The target is a Fis family transcriptional regulator from Gammaproteobacteria.

Target sequence: MRKTDKKIDKQICEVLTDVCEAALTKNSGFQWLTHLVNYSSFPRSLKVICIFDTNENLENFKTNNGHLEFNATIQKALAGIGISINNAQISYDTEENCDKANGGKWAARFANITA

Starting nanobody, numbered sequentially along its chain: EVQLVESGGGLVQPGGSLRLSCAASGRTFSDNIMAWYRQAPGKGRELVAGIDTDGVTLYADSVKGRFTISRDNAKNTLYLQMNSLRPEDTAVYYCAATDDAPGLNALVTEKRVAYWGQGTLVTVSS

Structure prediction before any mutation:
Amino acid sequence: MRKTDKKIDKQICEVLTDVCEAALTKNSGFQWLTHLVNYSSFPRSLKVICIFDTNENLENFKTNNGHLEFNATIQKALAGIGISINNAQISYDTEENCDKANGGKWAARFANITA
Amino acid sequence: EVQLVESGGGLVQPGGSLRLSCAASGRTFSDNIMAWYRQAPGKGRELVAGIDTDGVTLYADSVKGRFTISRDNAKNTLYLQMNSLRPEDTAVYYCAATDDAPGLNALVTEKRVAYWGQGTLVTVSS
């Protein structure tokens, strides 16, 4: 990773940490979030992945339109540091799915996402 | 498994400096996101700083500009350089490692921390 890419990545980490802290206190089942990016095609390669504990809790969150509000929060936070992303760049996943499909190994699960 | 052993804690006057070290053994150190947490008496444990496998860093607002996290993958050692220390920095400092966390943002909660050291006490006395 280049020095300038590390600078951008640090800024993304900082704003998304604030989002993550708020989500932990507000959203039942929310666990953590992360970002994946290929800086050779930034910002369109930037993906934010939001992780819930179970598929049931994620479905309840979506049924209540929580994901629409959360997407807007993420987009606003990134816009504050000059980064604009679409809804398609924000996705949701669960510890339950990672356990079933990847033995709980997120590195393996995310290997097919970064392009 | 990973074992983590902190060192470098002690008594220091306000405005002073300390350097904490964390020796890691077991699995490949370079594959882990590493962090320092601290716990003041009567308070919950909080993130101080984190560093990922690419060397990207994250700091708590209360320590930005005063503390520097670094890692030496050749020595399997994590460091925390603490400058301009204040009485409110008094705490037990813990070295931490994630087993498979995919990013620094996951450090906001301790839930992705897989391994903890025993801690080293830092006392900043006025």
């Amino acid at each position: 990773m280049r020095k300038t890419d590390k600078k951008i990545d640090k800024q993304i980490c900082e704003v998304l940490t604030d989002v993550c802290e708020a989500a932990l206190t507000k959203n039942s089942g929310f666990q953590w979030l992360t970002h994946l990016v290929n800086y050779s095609s930034f910002p369109r390669s930037l993906k934010v992945i939001c992780i819930f504990d179970t598929n049931e809790n994620l479905e309840n969150f979506k049924t209540n339109n929580g994901h629409l509000e959360f997407n807007a929060t993420i987009q606003k936070a990134l816009a504050g540091i000059g980064i604009s992303i679409n809804n398609a760049q924000i996705s949701y996943d669960t510890e339950e799915n990672c356990d079933k499909a990847n033995g709980g190994k997120w590195a393996a699960r995310f290997a097919n996402i970064t392009a | 498994e990973v074992q983590l052993v902190e060192s470098g804690g002690g008594l220091v006057q306000p405005g002073g400096s300390l350097r904490l070290s964390c020796a890691a053994s077991g699995r490949t150190f370079s594959d882990n996101i590493m962090a320092w947490y601290r716990q003041a008496p009567g308070k919950g444990r909080e993130l101080v700083a984190g560093i990922d496998t690419d060397g990207v860093t994250l700091y708590a607002d209360s320590v930005k500009g005063r503390f520097t996290i670094s890692r030496d993958n050749a020595k399997n050692t994590l460091y925390l350089q603490m400058n301009s220390l204040r009485p409110e920095d008094t705490a037990v400092y813990y070295c931490a490692a994630t087993d498979d966390a995919p990013g620094l943002n996951a450090l906001v909660t301790e839930k992705r921390v897989a391994y903890w050291g025993q801690g080293t006490l830092v006392t900043v006395s006025s």

All structures and outcomes here are computed predictions, and none has been confirmed by experiment.

Q: What happens when the starting nanobody receives V56I in CDR2 and V108T in CDR3?

A: The pair is predicted to be neutral, so the start remains the running best. I56 keeps valine's contacts with target K6 and K10 and adds D9. T108, similar in shape to valine, lies against the same target residues, T17, C20 and E21.

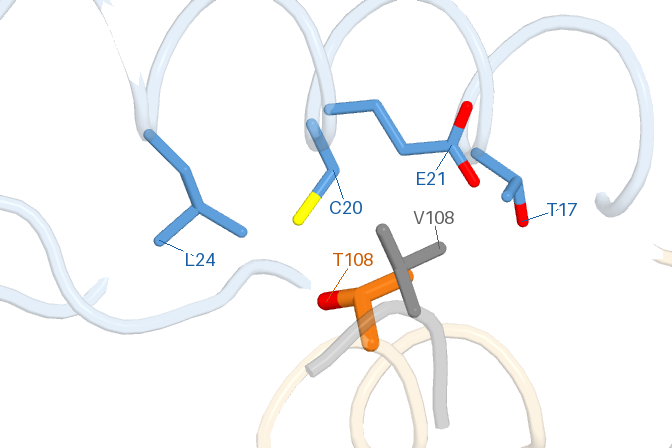
V108T beside target T17, C20, E21 and L24, with the old side chain gray, the new one orange and target residues blue. The close-ups each come from a single predicted structure, whose polar contacts are dashed; the text follows the consensus of the predictions, so the two can differ.

Q: How does N105R in CDR3 fare?

A: It is predicted to be severely damaging and is dropped. N105 hydrogen bonds to target T17 and the C13 backbone while resting against L33. The mutant cannot be placed reliably on the target, perhaps because this site has no room for a long, charged side chain.

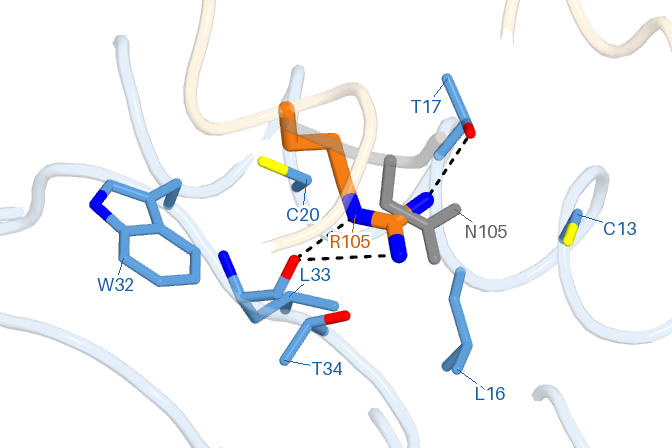
N105R among target C13, L16, T17, C20 and L33.

Q: What does T109N in CDR3 do?

A: This mutation is predicted to be beneficial, and the mutant becomes the running best. Threonine only grazes target L24 and Q31. Asparagine settles against both and hydrogen bonds to the Q31 backbone, probably because its amide reaches farther.

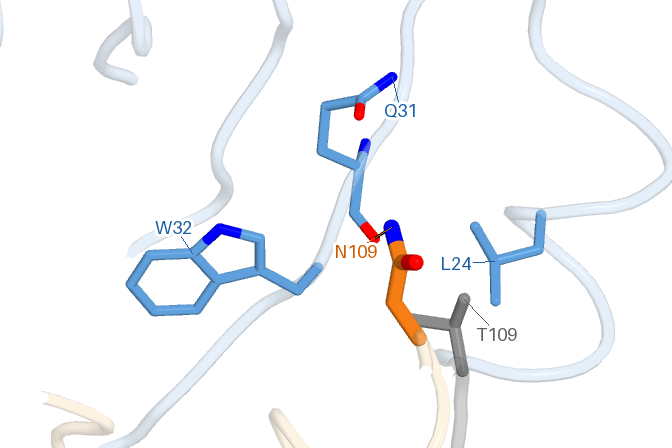
T109N near target L24, Q31 and W32.

Q: With N109 in place, what is the effect of N105S?

A: It is predicted to be highly advantageous and joins T109N in the running best. Serine keeps the hydrogen bonds to target T17 and the C13 backbone and packs against T17, while giving up asparagine's contacts with L33 and H35. The contacts alone do not explain so large a gain, though a smaller residue may fit with less strain.

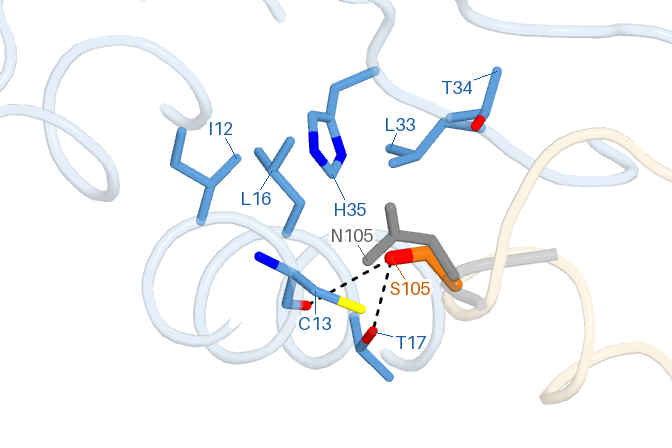
N105S among target C13, T17, L33 and H35.

Q: How do the CDR3 mutations V108R and R112K fare together?

A: They are predicted to be strongly deleterious, and neither is kept. R108 forms a salt bridge with target E21 but leaves C20, while K112 preserves arginine's contacts with target W32 and E95. Binder S105 also loses its bond to the target C13 backbone, suggesting that the larger residue at 108 disturbs the loop.

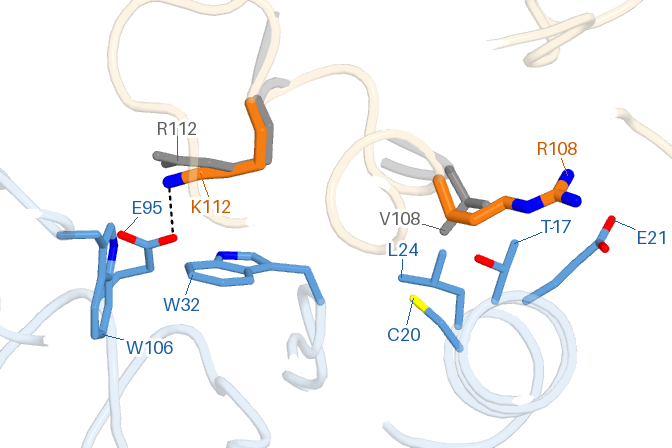
V108R and R112K with target C20, E21, W32 and E95.

Q: What follows from combining S105W with V108Y?

A: This mutant is predicted to be severely damaging and is set aside. W105 touches a broad patch that includes target C13, L16, C20 and L33, and Y108 hydrogen bonds to target E21. However, the nanobody shifts, and its D54 loses target M1 and K6. The rings seem to make their contacts at the expense of CDR2.

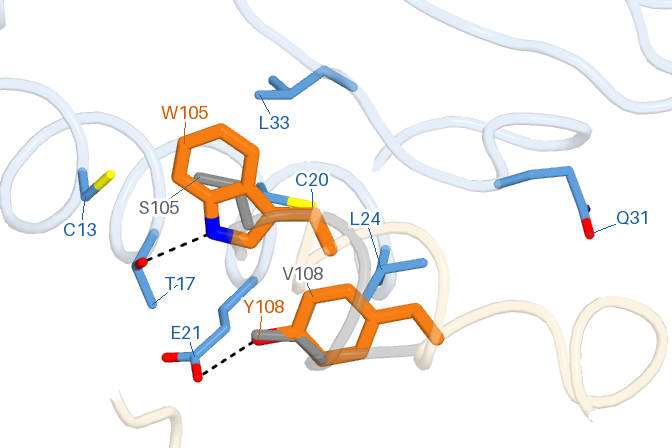
S105W and V108Y with target C13, T17, C20, E21, L24 and L33.

Q: What about L58I in CDR2?

A: The swap is predicted to be tolerated, leaving the running best unchanged. Leucine lies against target C13, E14 and T17, whereas isoleucine retains only C13. A new hydrogen bond from binder S105 to the target T17 backbone may offset the loss.

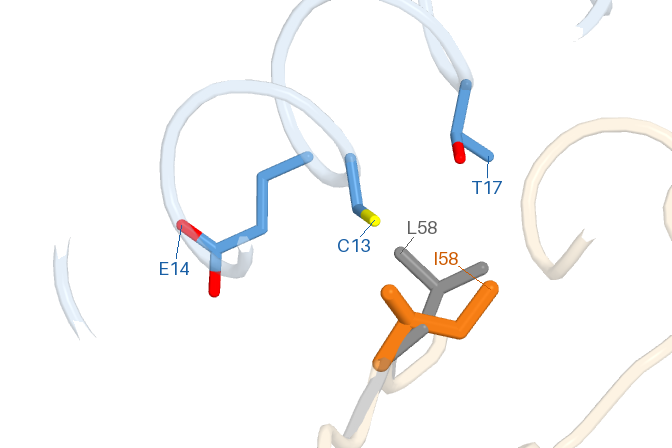
L58I beside target C13, E14 and T17.

Q: How does R112F compare with the running best?

A: It is predicted to be deleterious, so arginine stays. Phenylalanine keeps the contact with target W32 and adds W106, but it cannot form the salt bridge to E95. Binder K111 pairs with that glutamate instead, apparently without making up the difference, and binder N109 loses target L24.

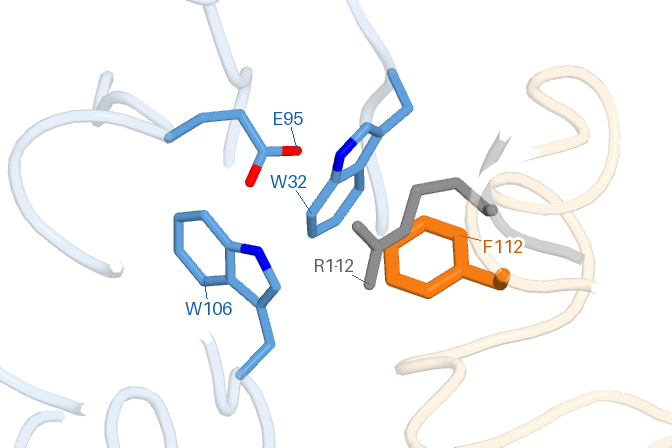
R112F with target W32, E95 and W106.

Q: What is the effect of N109V?

A: Valine is predicted to be damaging here and is not adopted. It still touches target L24, but its side chain cannot hydrogen bond to the Q31 backbone. Threonine also lacked that bond, which supports it as the reason asparagine is favored.

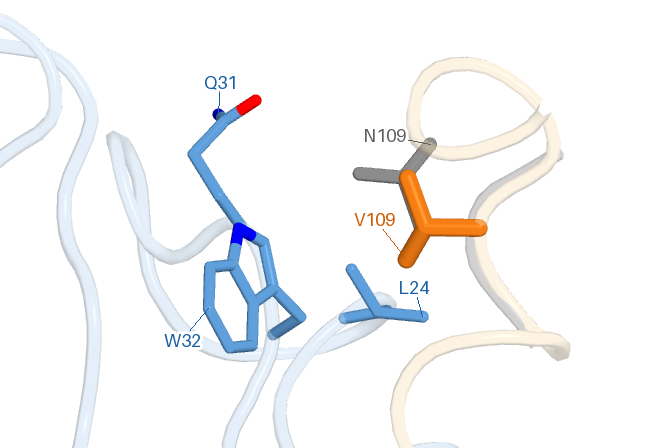
N109V near target L24, Q31 and W32.

Q: What happens with P102Q and R112M, both in CDR3?

A: The combination is predicted to be strongly deleterious and is discarded. In the running best, P102 nestles among target W32, T34, W106 and F110, and R112 pairs with target E95. No dependable arrangement emerges for the mutant. A polar residue in the aromatic patch or the loss of the positive charge could be responsible, or both.

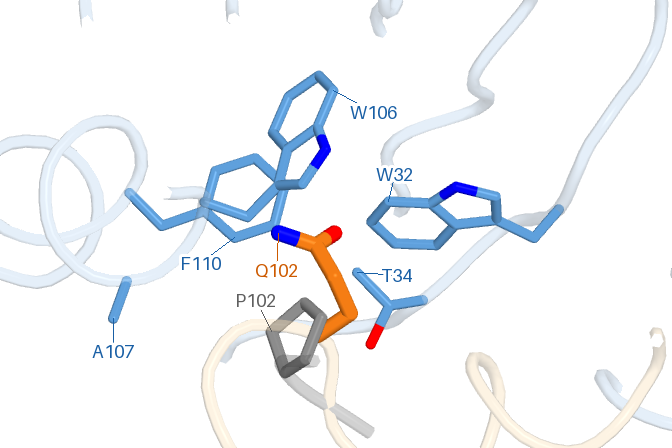
P102Q, laid onto the earlier design's pose, with target W32, T34, W106 and F110.

Q: How does the CDR2 pair V56Q and T57H fare?

A: It is predicted to be damaging, and the running best stands. Q56 touches target K10 and bonds to the K6 backbone, but H57 only brushes K10, which threonine held through both backbone and side chain. Binder D54 also loses target M1 and K6. These losses probably matter, though neither mutation can be blamed alone.

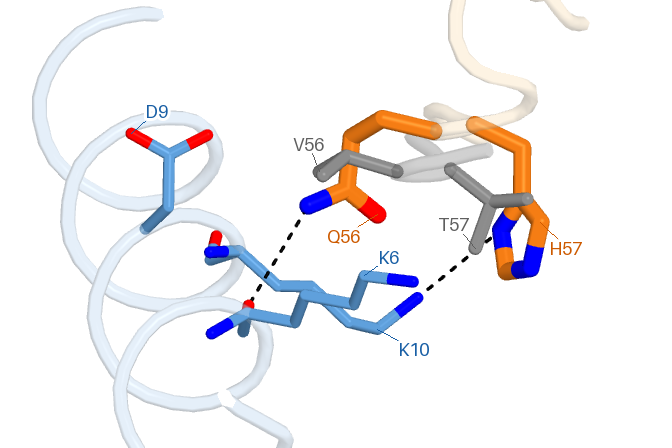
V56Q and T57H beside target K6, D9 and K10.

Q: What does R112K do by itself?

A: Alone, it is predicted to be neutral and is not carried forward. Lysine, like arginine, lies against target W32 and forms a salt bridge with E95. This points to V108R as the likely source of harm when the two were combined.

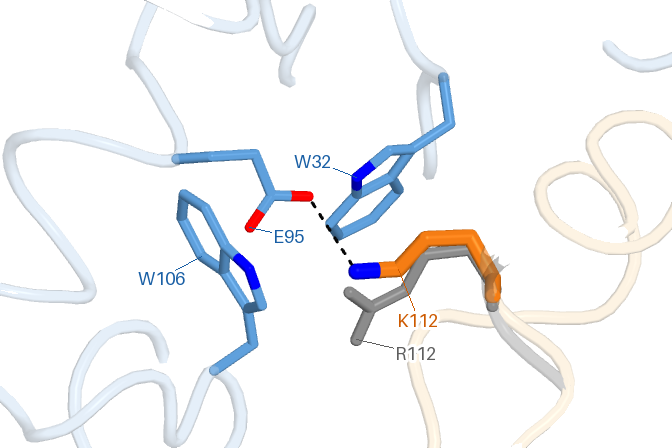
R112K with target W32, E95 and W106.

Q: What if L58I is paired with L104Y in CDR3?

A: Together they are predicted to be severely damaging, so both leucines stay. Y104 still contacts target C13 and gains a backbone hydrogen bond to D9, but the nanobody moves. Its I58 has no stable contact, and its D54 loses target M1 and K6. Since L58I alone was tolerated, tyrosine's bulk is the likelier cause.

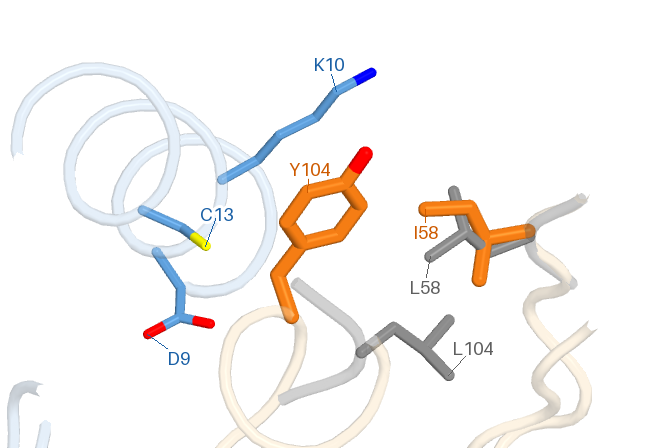
L104Y and L58I near target D9, K10 and C13, with the old binder laid onto the new pose.

Q: How does V108Y fare on its own?

A: It is predicted to be strongly deleterious, and valine is retained. Tyrosine leaves target C20 and E21 for L24, the nanobody is displaced, and binder D54 again loses target M1 and K6. Together with the threonine and arginine mutants, this suggests that position 108 needs a compact side chain.

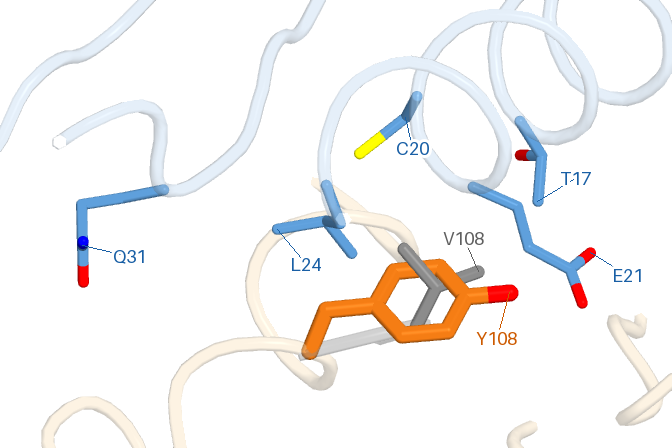
V108Y with target T17, C20, E21, L24 and Q31.

Q: What results from P102V together with S105V?

A: The pair is predicted to be advantageous and gives a new running best. V105 trades serine's hydrogen bonds for nonpolar contacts with target C13, L16, C20 and L33. V102 keeps target W32, W106 and the backbone bond to T34, but loses F110. Filling the hydrophobic pocket around binder position 105 is a plausible explanation, although neither mutation is tested alone.

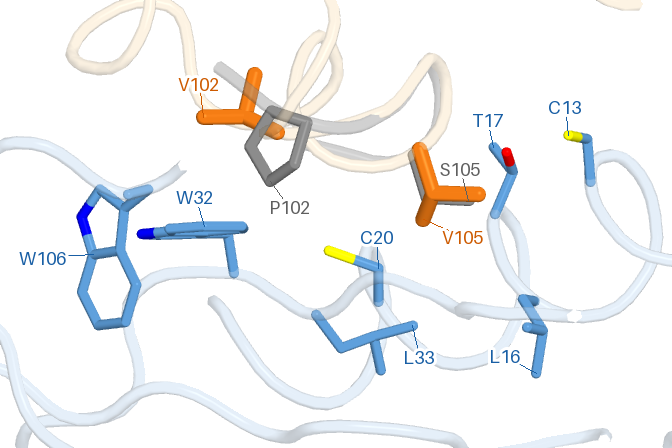
S105V and P102V with target C13, L16, C20, W32, L33 and W106.

Q: From there, what does V105F do?

A: Phenylalanine is predicted to be severely damaging and is not kept. Valine fits among target C13, L16, C20 and L33, whereas the mutant has no trustworthy placement. The ring is hydrophobic too, but is probably too large for the pocket.

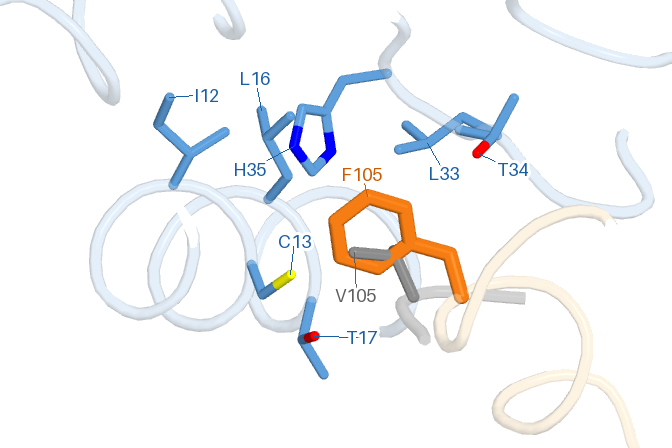
V105F among target C13, L16, T17, L33 and H35.

The overall best design carries P102V, N105V and T109N relative to the start, a combination predicted to be highly beneficial.

Final sequence: EVQLVESGGGLVQPGGSLRLSCAASGRTFSDNIMAWYRQAPGKGRELVAGIDTDGVTLYADSVKGRFTISRDNAKNTLYLQMNSLRPEDTAVYYCAATDDAVGLVALVNEKRVAYWGQGTLVTVSS

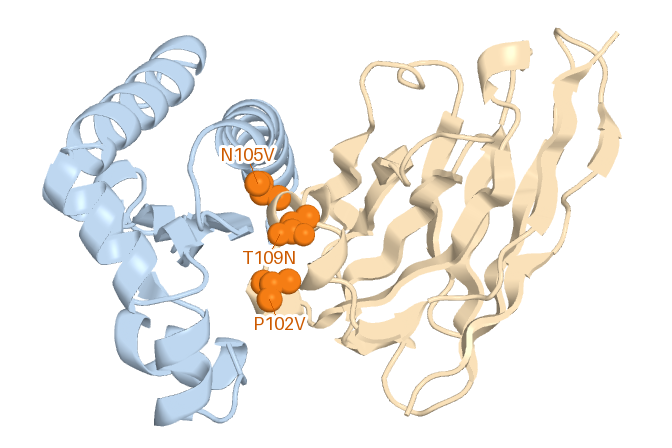
The whole final complex, with the target pale blue, the binder pale orange and the side chains that differ from the start as orange spheres.

Against this target, the predictions favor a CDR3 that sets compact side chains against the helix bearing C13 to L24 and the strand from Q31 to T34. Binder position 105 does well with serine, or with valine alongside V102. At 102, proline or valine covers target W32 and W106. Position 108 suits valine, with threonine tolerated in the pair tested. Position 109 favors asparagine, which reaches the target Q31 backbone, and 112 favors arginine or lysine, which both lie on target W32 and pair with E95.

In CDR2, the favored designs keep D54 against target M1 and K6, T57 bonded to target K10, and aliphatic residues at 56 and 58. The predictions disfavor long or aromatic side chains at binder positions 105 and 108, probably tyrosine at 104, and loss of the positive charge at 112. Extra local contacts are a poor trade in these models when they shift the nanobody and loosen the hold of CDR2.